# Mutational analysis of a nanobody against a YbjN domain-containing protein

Target, a YbjN domain-containing protein from Spirochaetota: MNFRRIILAIGIASIVSVSTYAQDAADPRVAEALDSLGIKYSVNSSNNYKVVYRMDNDPDRSHLVFVVSKTSIYRSVEIREIWSIAAILDEYPDSEMIHRLLSMNSTTKIGAWAIEESEDGEIWLMYTTKILAGLKPEELKDTIYFVAEVCDEMEAELVGDDNY

Starting nanobody (VHH): EVQLVESGGGLVQPGGSLRLSCTASGMISDIIVMGWYRQAPGNQRELAATIDFLGTPKYADSVKGRFTISRDKNTVYLQMNSLKPEDTAVYYCHLYAIDDSLEKKSYWGQGTQVTVSS

The predicted pose of the binder on its target:
Amino acid sequence: MNFRRIILAIGIASIVSVSTYAQDAADPRVAEALDSLGIKYSVNSSNNYKVVYRMDNDPDRSHLVFVVSKTSIYRSVEIREIWSIAAILDEYPDSEMIHRLLSMNSTTKIGAWAIEESEDGEIWLMYTTKILAGLKPEELKDTIYFVAEVCDEMEAELVGDDNY
Amino acid sequence: EVQLVESGGGLVQPGGSLRLSCTASGMISDIIVMGWYRQAPGNQRELAATIDFLGTPKYADSVKGRFTISRDKNTVYLQMNSLKPEDTAVYYCHLYAIDDSLEKKSYWGQGTQVTVSS
């Protein structure tokens, strides 16, 4: 959907539709960083960046990483979320899987596994990082790649024998 | 609001082919997975095939080699070949998506009947 509508109503029953999207745009700091490294990306309708990372060890596997434009502020810290989806499950993971995910969180270098339940009851298994928004281009790239690799490894485990 | 428009169902003889399509429209930010589920009378709804945003397909064992799923942007297709009476079911388009409010949701089509009989 690419409509920004400026309502200009004159003449016969002219209807002006004002775009409800304010002047919000994708955060240019992300584009500038990715552009400086020649990393391809797209921007979705919510102004978030999408980066598709192809696995080094399997050219047929790729993973989508979201880089959120809108940052959060905690006191002096500006925080950006970078995340990806490893699986969408029909039911909550059992206690063994939950324990494993929590254990992995205690040793992972950045970010954490998270579960979100949709309004329709689906369980989204995600890997998310909430990090400083002012990362240098190489740091942003490496964070994106880390999230992609962790999610790809988990997805491969889950898809191997099971349609979680 | 999101709408799923399905087409391509019908009556076909065993060994025949059908091609289902489903187009998603509305306030969707990202479609993560699209696919088809089917439900025969008296049975639970079951997966037939899915395809993710990267084009990676997944098939139920019962349809592997006969069905091919594909995706073009917001449209998913299911090519069904070598159809058998056991494939008779209502086929539902389904997607996992992120809407324009960034909520994670699933959406279901109304279903399209596929009947395989002589």

The site lay on a set of target strands and their adjoining loops. The strands presented a largely hydrophobic surface, including Val52, Leu64, Phe66, Trp83, Ile85, Ile88, Trp124 and Met126. Target Asn44, Ser45, Ser46 and Lys50 formed a polar border, and Glu116, Glu119, Asp120 and Glu122 an acidic one. Residues were numbered sequentially along each chain, rather than by an antibody scheme.

All structures and binding effects described here were computed, and none was measured. Each candidate was made from, and compared with, the best design so far, termed the template.

## CDR3 and the borders of the site

The first mutation, Y96N, was predicted to strengthen binding. Binder Tyr96 had rested against target Ile88 and Glu122. The smaller asparagine kept the Ile88 contact, added one with target Trp124 and formed a hydrogen bond to Glu122, as did binder His94. An amide donor may have suited this carboxylate better than an aromatic ring lying against it. The candidate became the template.

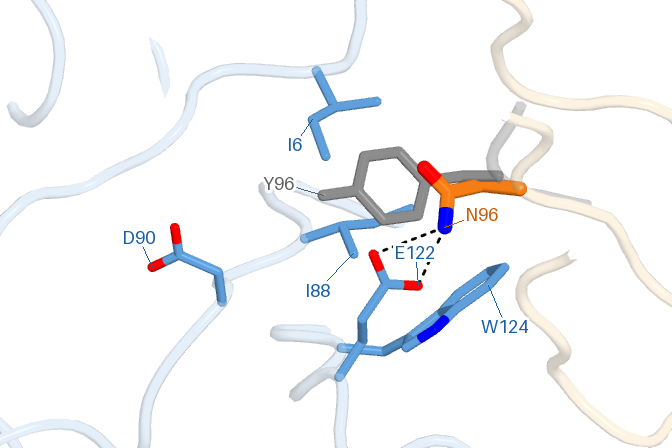
Y96N beside target Ile88, Glu122 and Trp124, with the old side chain in gray, the new one in orange and target residues in blue. Dashes in these pictures mark polar contacts in a single prediction; the text counts only contacts that most of the models share.

D100V came out ahead in the prediction and was carried forward. Binder Asp100 had hydrogen-bonded to target Ser45 and made a backbone hydrogen bond with Ser46. Valine kept only the latter, but Ser45 found a new partner in a backbone hydrogen bond with binder Ile28. The serine loop therefore appeared not to need a carboxylate here.

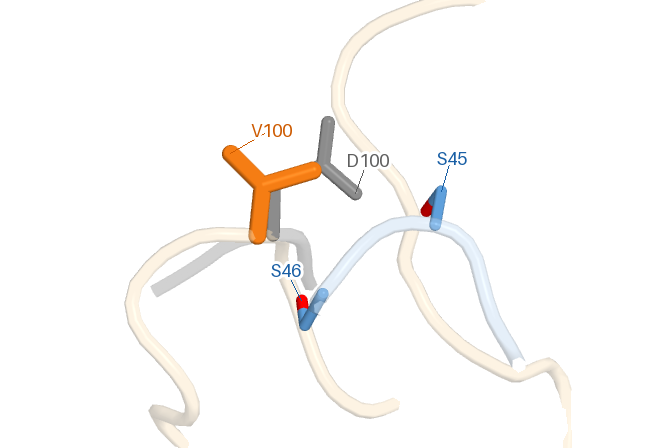
D100V beside target Ser45 and Ser46.

With K105G, predicted affinity decreased, and the template was kept. Binder Lys105 had only grazed target Glu119 and Trp124, and glycine made similarly faint contact with Ser118 and Trp124. Removing a positive charge near the acidic loop may have mattered, but these contacts did not establish a cause.

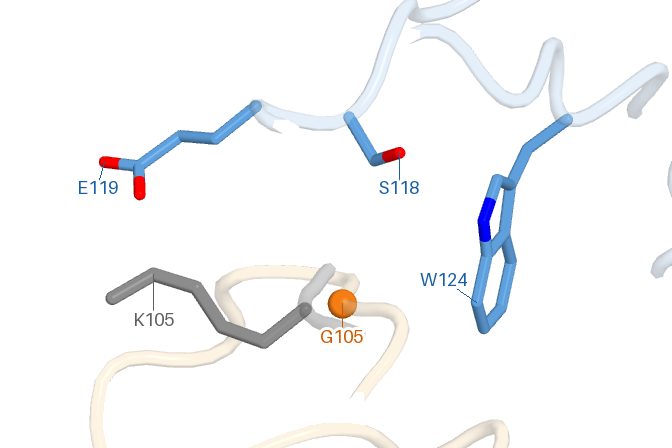
K105G with target Ser118, Glu119 and Trp124.

S106G ranked far worse and was discarded. In the template, binder Ser106 lay against target Asp120. The candidate could not be placed reliably on the target, so there were no new contacts from which to explain the size of the loss.

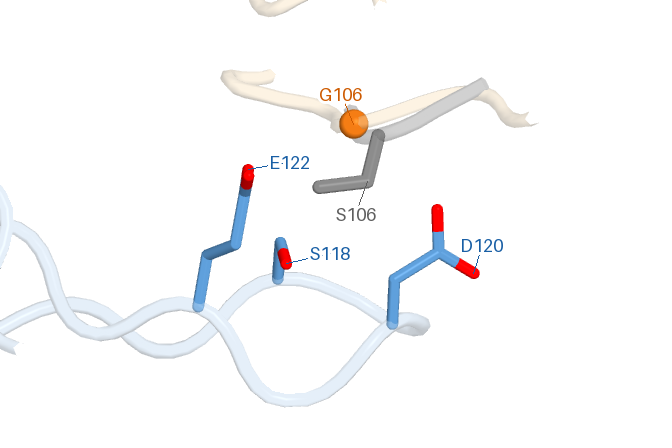
S106G with target Ser118, Asp120 and Glu122.

A97V was predicted to be strongly deleterious and was not retained. Binder Ala97 had made marginal contact with target Trp124, and the valine variant yielded no dependable complex. A branched side chain may have crowded the base of CDR3 or altered its shape.

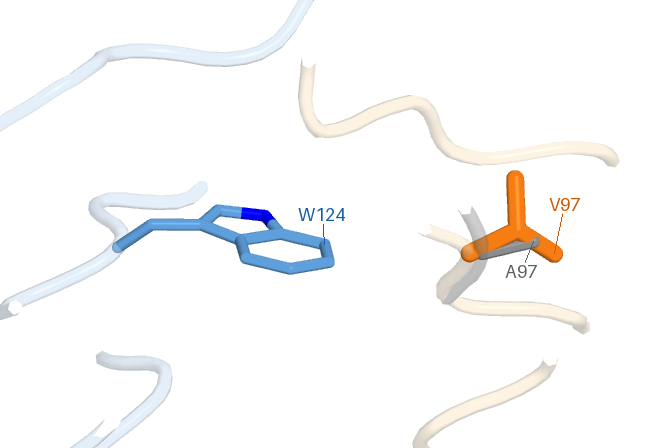
A97V laid onto the template's pose, next to target Trp124.

## CDR2 and the loop-facing residues of CDR3

The double mutation L54V/D99L increased predicted affinity. In CDR2, Leu54 had contacted target Val52 and Ser62, whereas valine reached only Val52. Binder position 99 brushed target Ser46 both as aspartate and as leucine. The nanobody shifted, bringing its Phe53 against target His63 and, less favorably, its Glu103 near the like-charged target Glu119. A shorter residue at 54 may have let CDR2 settle differently, although neither mutation was examined alone. Both entered the template.

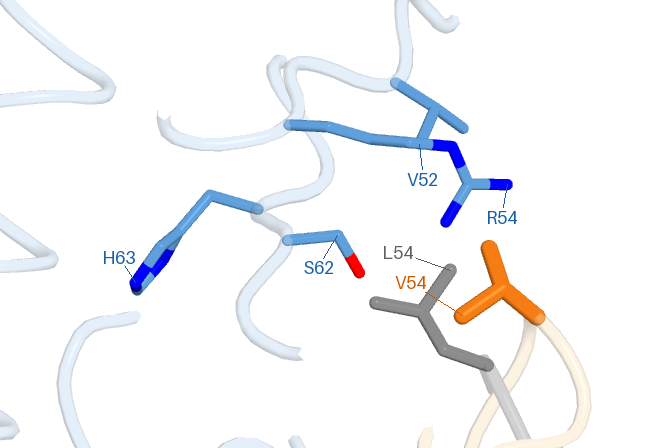
L54V among target Val52, Arg54, Ser62 and His63.

V100D/K105R was predicted to be neutral. Binder Val100 and Lys105 had made only light contacts in the template. The restored Asp100 hydrogen-bonded to target Ser45 and through the backbone to Ser46, Arg105 formed a salt bridge with target Glu119, and binder Ser106 gained contact with Asp120. These polar interactions may only have repaid the cost of stripping water from charged groups. The template was unchanged.

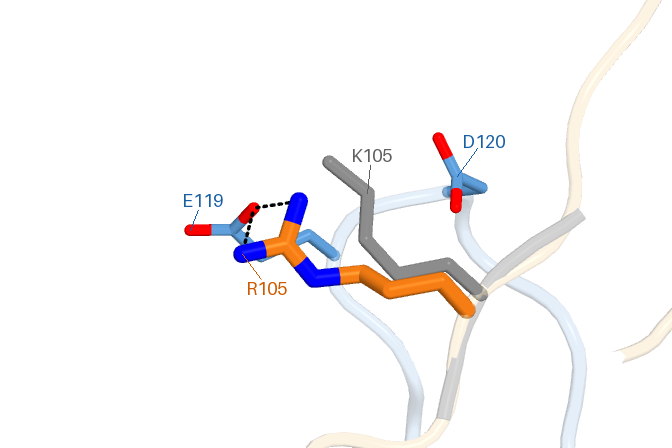
K105R near target Glu119 and Asp120.

G55D/L102G/K105G/S106G ranked better, and all four mutations were carried forward. Binder position 55 had no persistent target contact before or after, and position 102 lost its slight contacts with target Ser46 and Asn48. Gly105, like the lysine before it, only skimmed the target. Binder Ser106 had made a backbone hydrogen bond with target Asp120 and a further hydrogen bond to Glu122, whereas Gly106 engaged both through its backbone. Binder Phe53 also gained contact with target Ser62.

Glycine's flexibility may have helped the main chain fit the acidic border, but no single mutation could be credited. K105G and S106G had each ranked worse alone on an earlier template, so their effects apparently depended on the surrounding sequence.

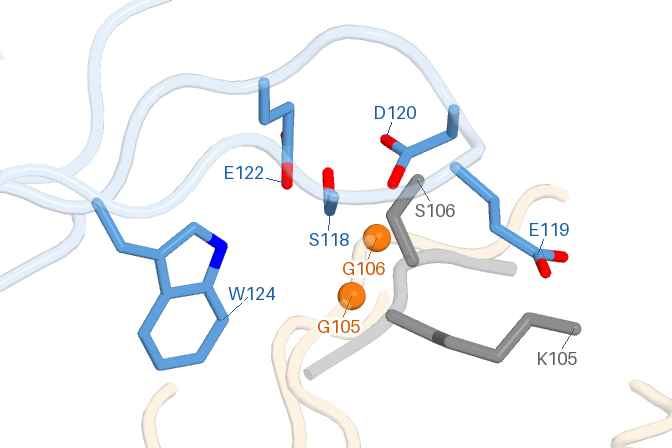
K105G/S106G with target Ser118, Glu119, Asp120, Glu122 and Trp124.

## The aromatic patch and its surroundings

I98N was predicted to weaken binding greatly and was rejected. Binder Ile98 had nestled against target Phe66, Trp83 and Trp124. Asparagine scarcely reached these rings, and the nanobody moved on the target. A polar amide was probably a poor substitute for hydrocarbon here, since the aromatic surface offered little to satisfy its hydrogen-bonding groups.

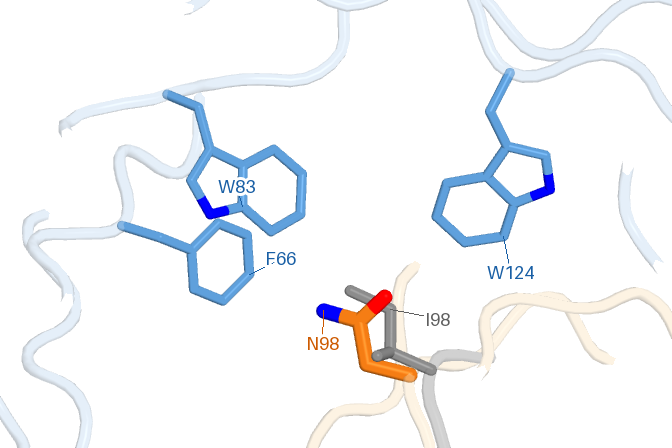
I98N facing target Phe66, Trp83 and Trp124.

G105V left predicted affinity about the same and was not adopted. Like glycine, valine made only glancing contact with target Ser118, Asp120 and Trp124. Target Glu122 lost its backbone hydrogen bond with binder Gly106 but gained a hydrogen bond with binder His94. That exchange may have balanced out, while the added side chain found little surface to cover.

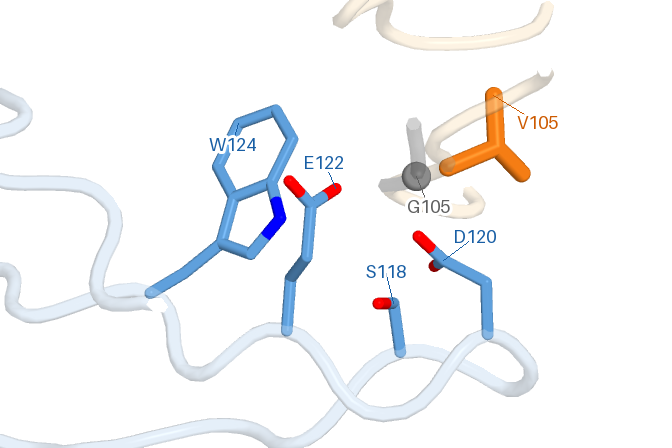
G105V with target Ser118, Asp120, Glu122 and Trp124.

I32W/A97W came out far behind in the prediction, leaving the template in place. Ile32 of CDR1 had sat against target Ile85 and Trp124, with binder Ala97 at the fringe of the same tryptophan. No reliable binding arrangement emerged for the candidate. Two indole rings probably exceeded the available space, consistent with the result for A97V, although the effect of I32W alone remained unknown.

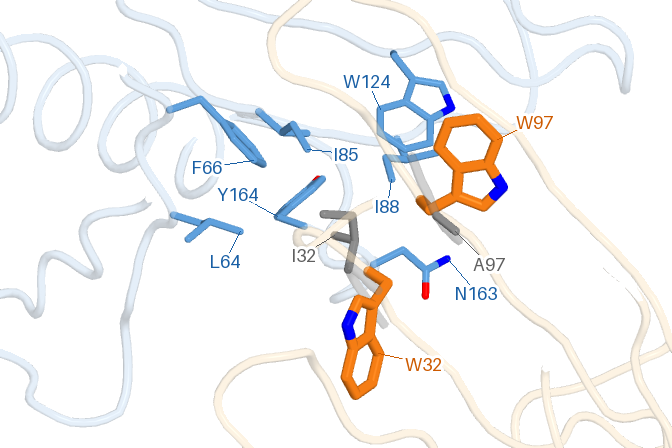
I32W/A97W laid onto the template's pose, among target Leu64, Phe66, Ile85, Ile88 and Trp124.

## The CDR1 and CDR2 contacts and the acidic border

Predicted affinity fell with V54L/G106A, and neither mutation was kept. Binder Leu54 contacted target Val52 as valine had, but the neighboring Phe53 lost its packing against target Val52, Ser62 and His63. Binder Ala106 leaned on target Glu122 without the backbone hydrogen bonds that glycine had made to Asp120 and Glu122, although binder His94 gained a hydrogen bond to Glu122. The losses in either loop could have accounted for the result.

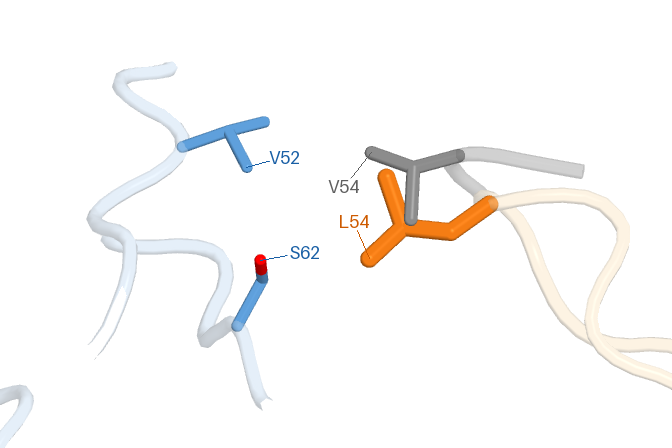
V54L beside target Val52 and Ser62.

D30L/E103W was predicted to be highly deleterious and was dropped. Binder Asp30 had hydrogen-bonded to target Asn44, lain against Asn44 and Phe66, and formed a salt bridge with Lys50. Leucine could supply neither polar interaction. Tryptophan at binder position 103 removed a like charge near target Glu119 but added considerable bulk. The candidate had no well-defined position on the target, and loss of Asp30 was a plausible but unisolated cause.

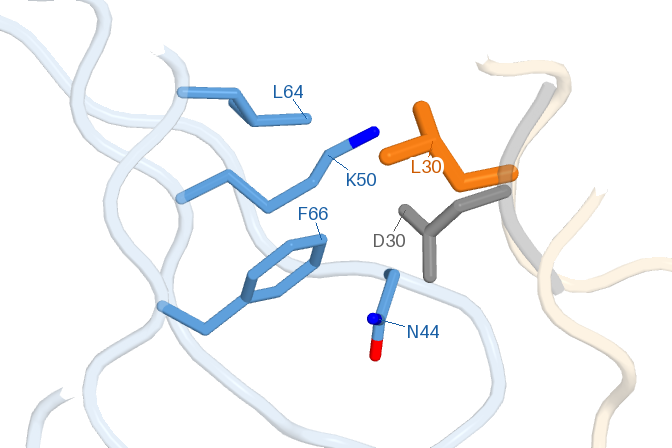
D30L laid onto the template's pose, with target Asn44, Lys50, Leu64 and Phe66.

V33D/K58L ranked far worse than the template and was set aside. Neither binder position contacted the target consistently, before or after mutation. Nevertheless, the hydrogen bonds from binder Asn96 to target Glu122 and from binder Gly106 to target Asp120 disappeared, while binder His94 gained one to Glu122. The effect was probably indirect, perhaps because a charge at position 33 disturbed the packing that supported CDR3.

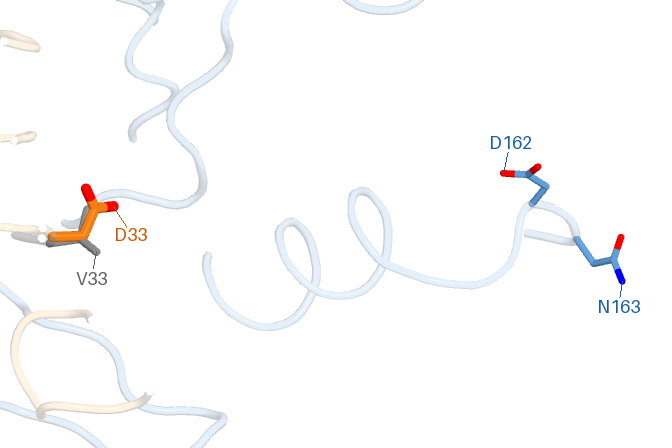
V33D with target Asp162 and Asn163.

## Target Phe66 and the polar border

I98V ranked about level with the template, which retained isoleucine. Valine stayed against target Trp124 but no longer packed against Phe66 or Trp83, and binder Asp30 gained packing with target Lys50. Together with I98N, this suggested that nonpolar character mattered more at position 98 than the full reach of isoleucine.

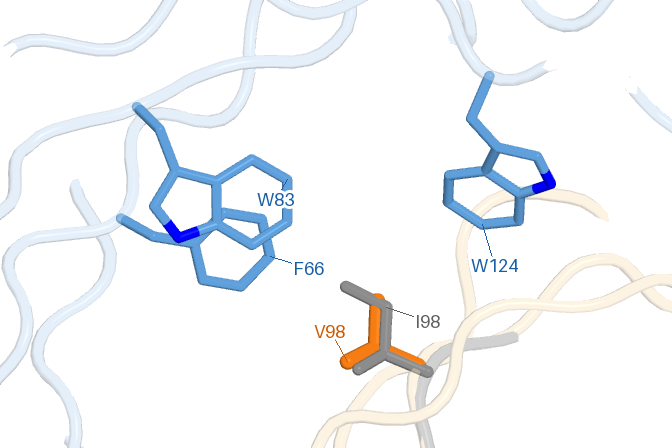
I98V facing target Phe66, Trp83 and Trp124.

D30K/V33I/T50N/V100G sharply decreased predicted affinity and was not carried forward. In the template, binder Val33 and Thr50 had no stable target contact, and Val100 only brushed target Ser45 and Ser46. D30K put a positive charge where aspartate had paired with target Lys50. No trustworthy complex was obtained. Losing that salt bridge would fit both this result and that of D30L/E103W, but the other mutations may also have contributed.

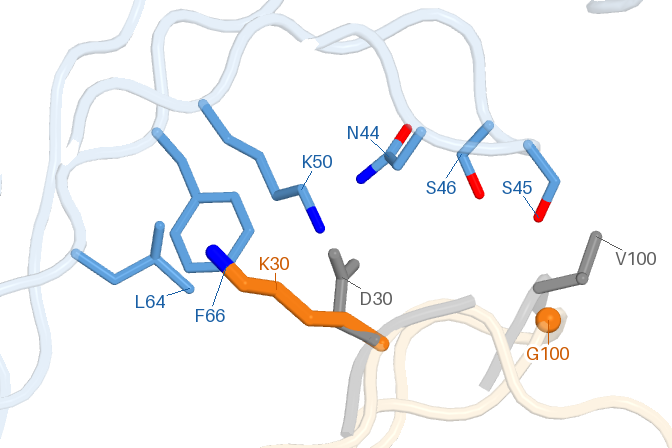
D30K/V100G laid onto the template's pose, with target Asn44, Ser45, Ser46, Lys50 and Phe66.

## The interface as a whole

The best design was the candidate that introduced G55D/L102G/K105G/S106G. In total it carried L54V/G55D/Y96N/D99L/D100V/L102G/K105G/G106 in place of the starting residues, and it ranked far better than the starting nanobody, with a confidently predicted interface.

Final nanobody: EVQLVESGGGLVQPGGSLRLSCTASGMISDIIVMGWYRQAPGNQRELAATIDFVDTPKYADSVKGRFTISRDKNTVYLQMNSLKPEDTAVYYCHLNAILVSGEKGGYWGQGTQVTVSS

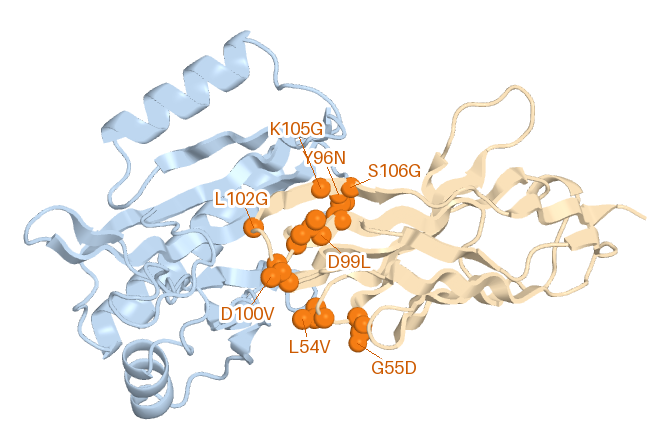
The final complex, with the target in pale blue, the binder in pale orange and side chains that differ from the start as orange spheres.

The predictions favored aliphatic side chains of moderate size over the target's hydrophobic strands. Binder Ile98 covered Phe66, Trp83 and Trp124, with valine tolerated, and binder Ile32 met Ile85 and Trp124. In CDR2, the favored pairing was a compact Val54 beside an aromatic Phe53, which spread across target Val52, Ser62, His63 and Leu64.

At the borders, they favored matched polar groups. Binder Ser29 hydrogen-bonded to target Asn44 and Ser46, and the acidic Asp30 engaged target Asn44 and Lys50. Binder Lys104 lay along target Trp83, Trp124 and Met126 and formed a salt bridge with Glu116. Ser29, Phe53 and Lys104 were never mutated, so their roles rested on modelled contacts alone. Target Glu122 was best served by a small amide at binder position 96 and, in the final sequence context, by Gly106, whose backbone also bonded to Asp120.

The predictions disfavored a polar residue at binder position 98 and added bulk at 97. They also went against combinations that removed Asp30, enlarged Ile32 or placed a charge at 33, while extra polar contacts from positions 100 and 105 brought no net predicted gain.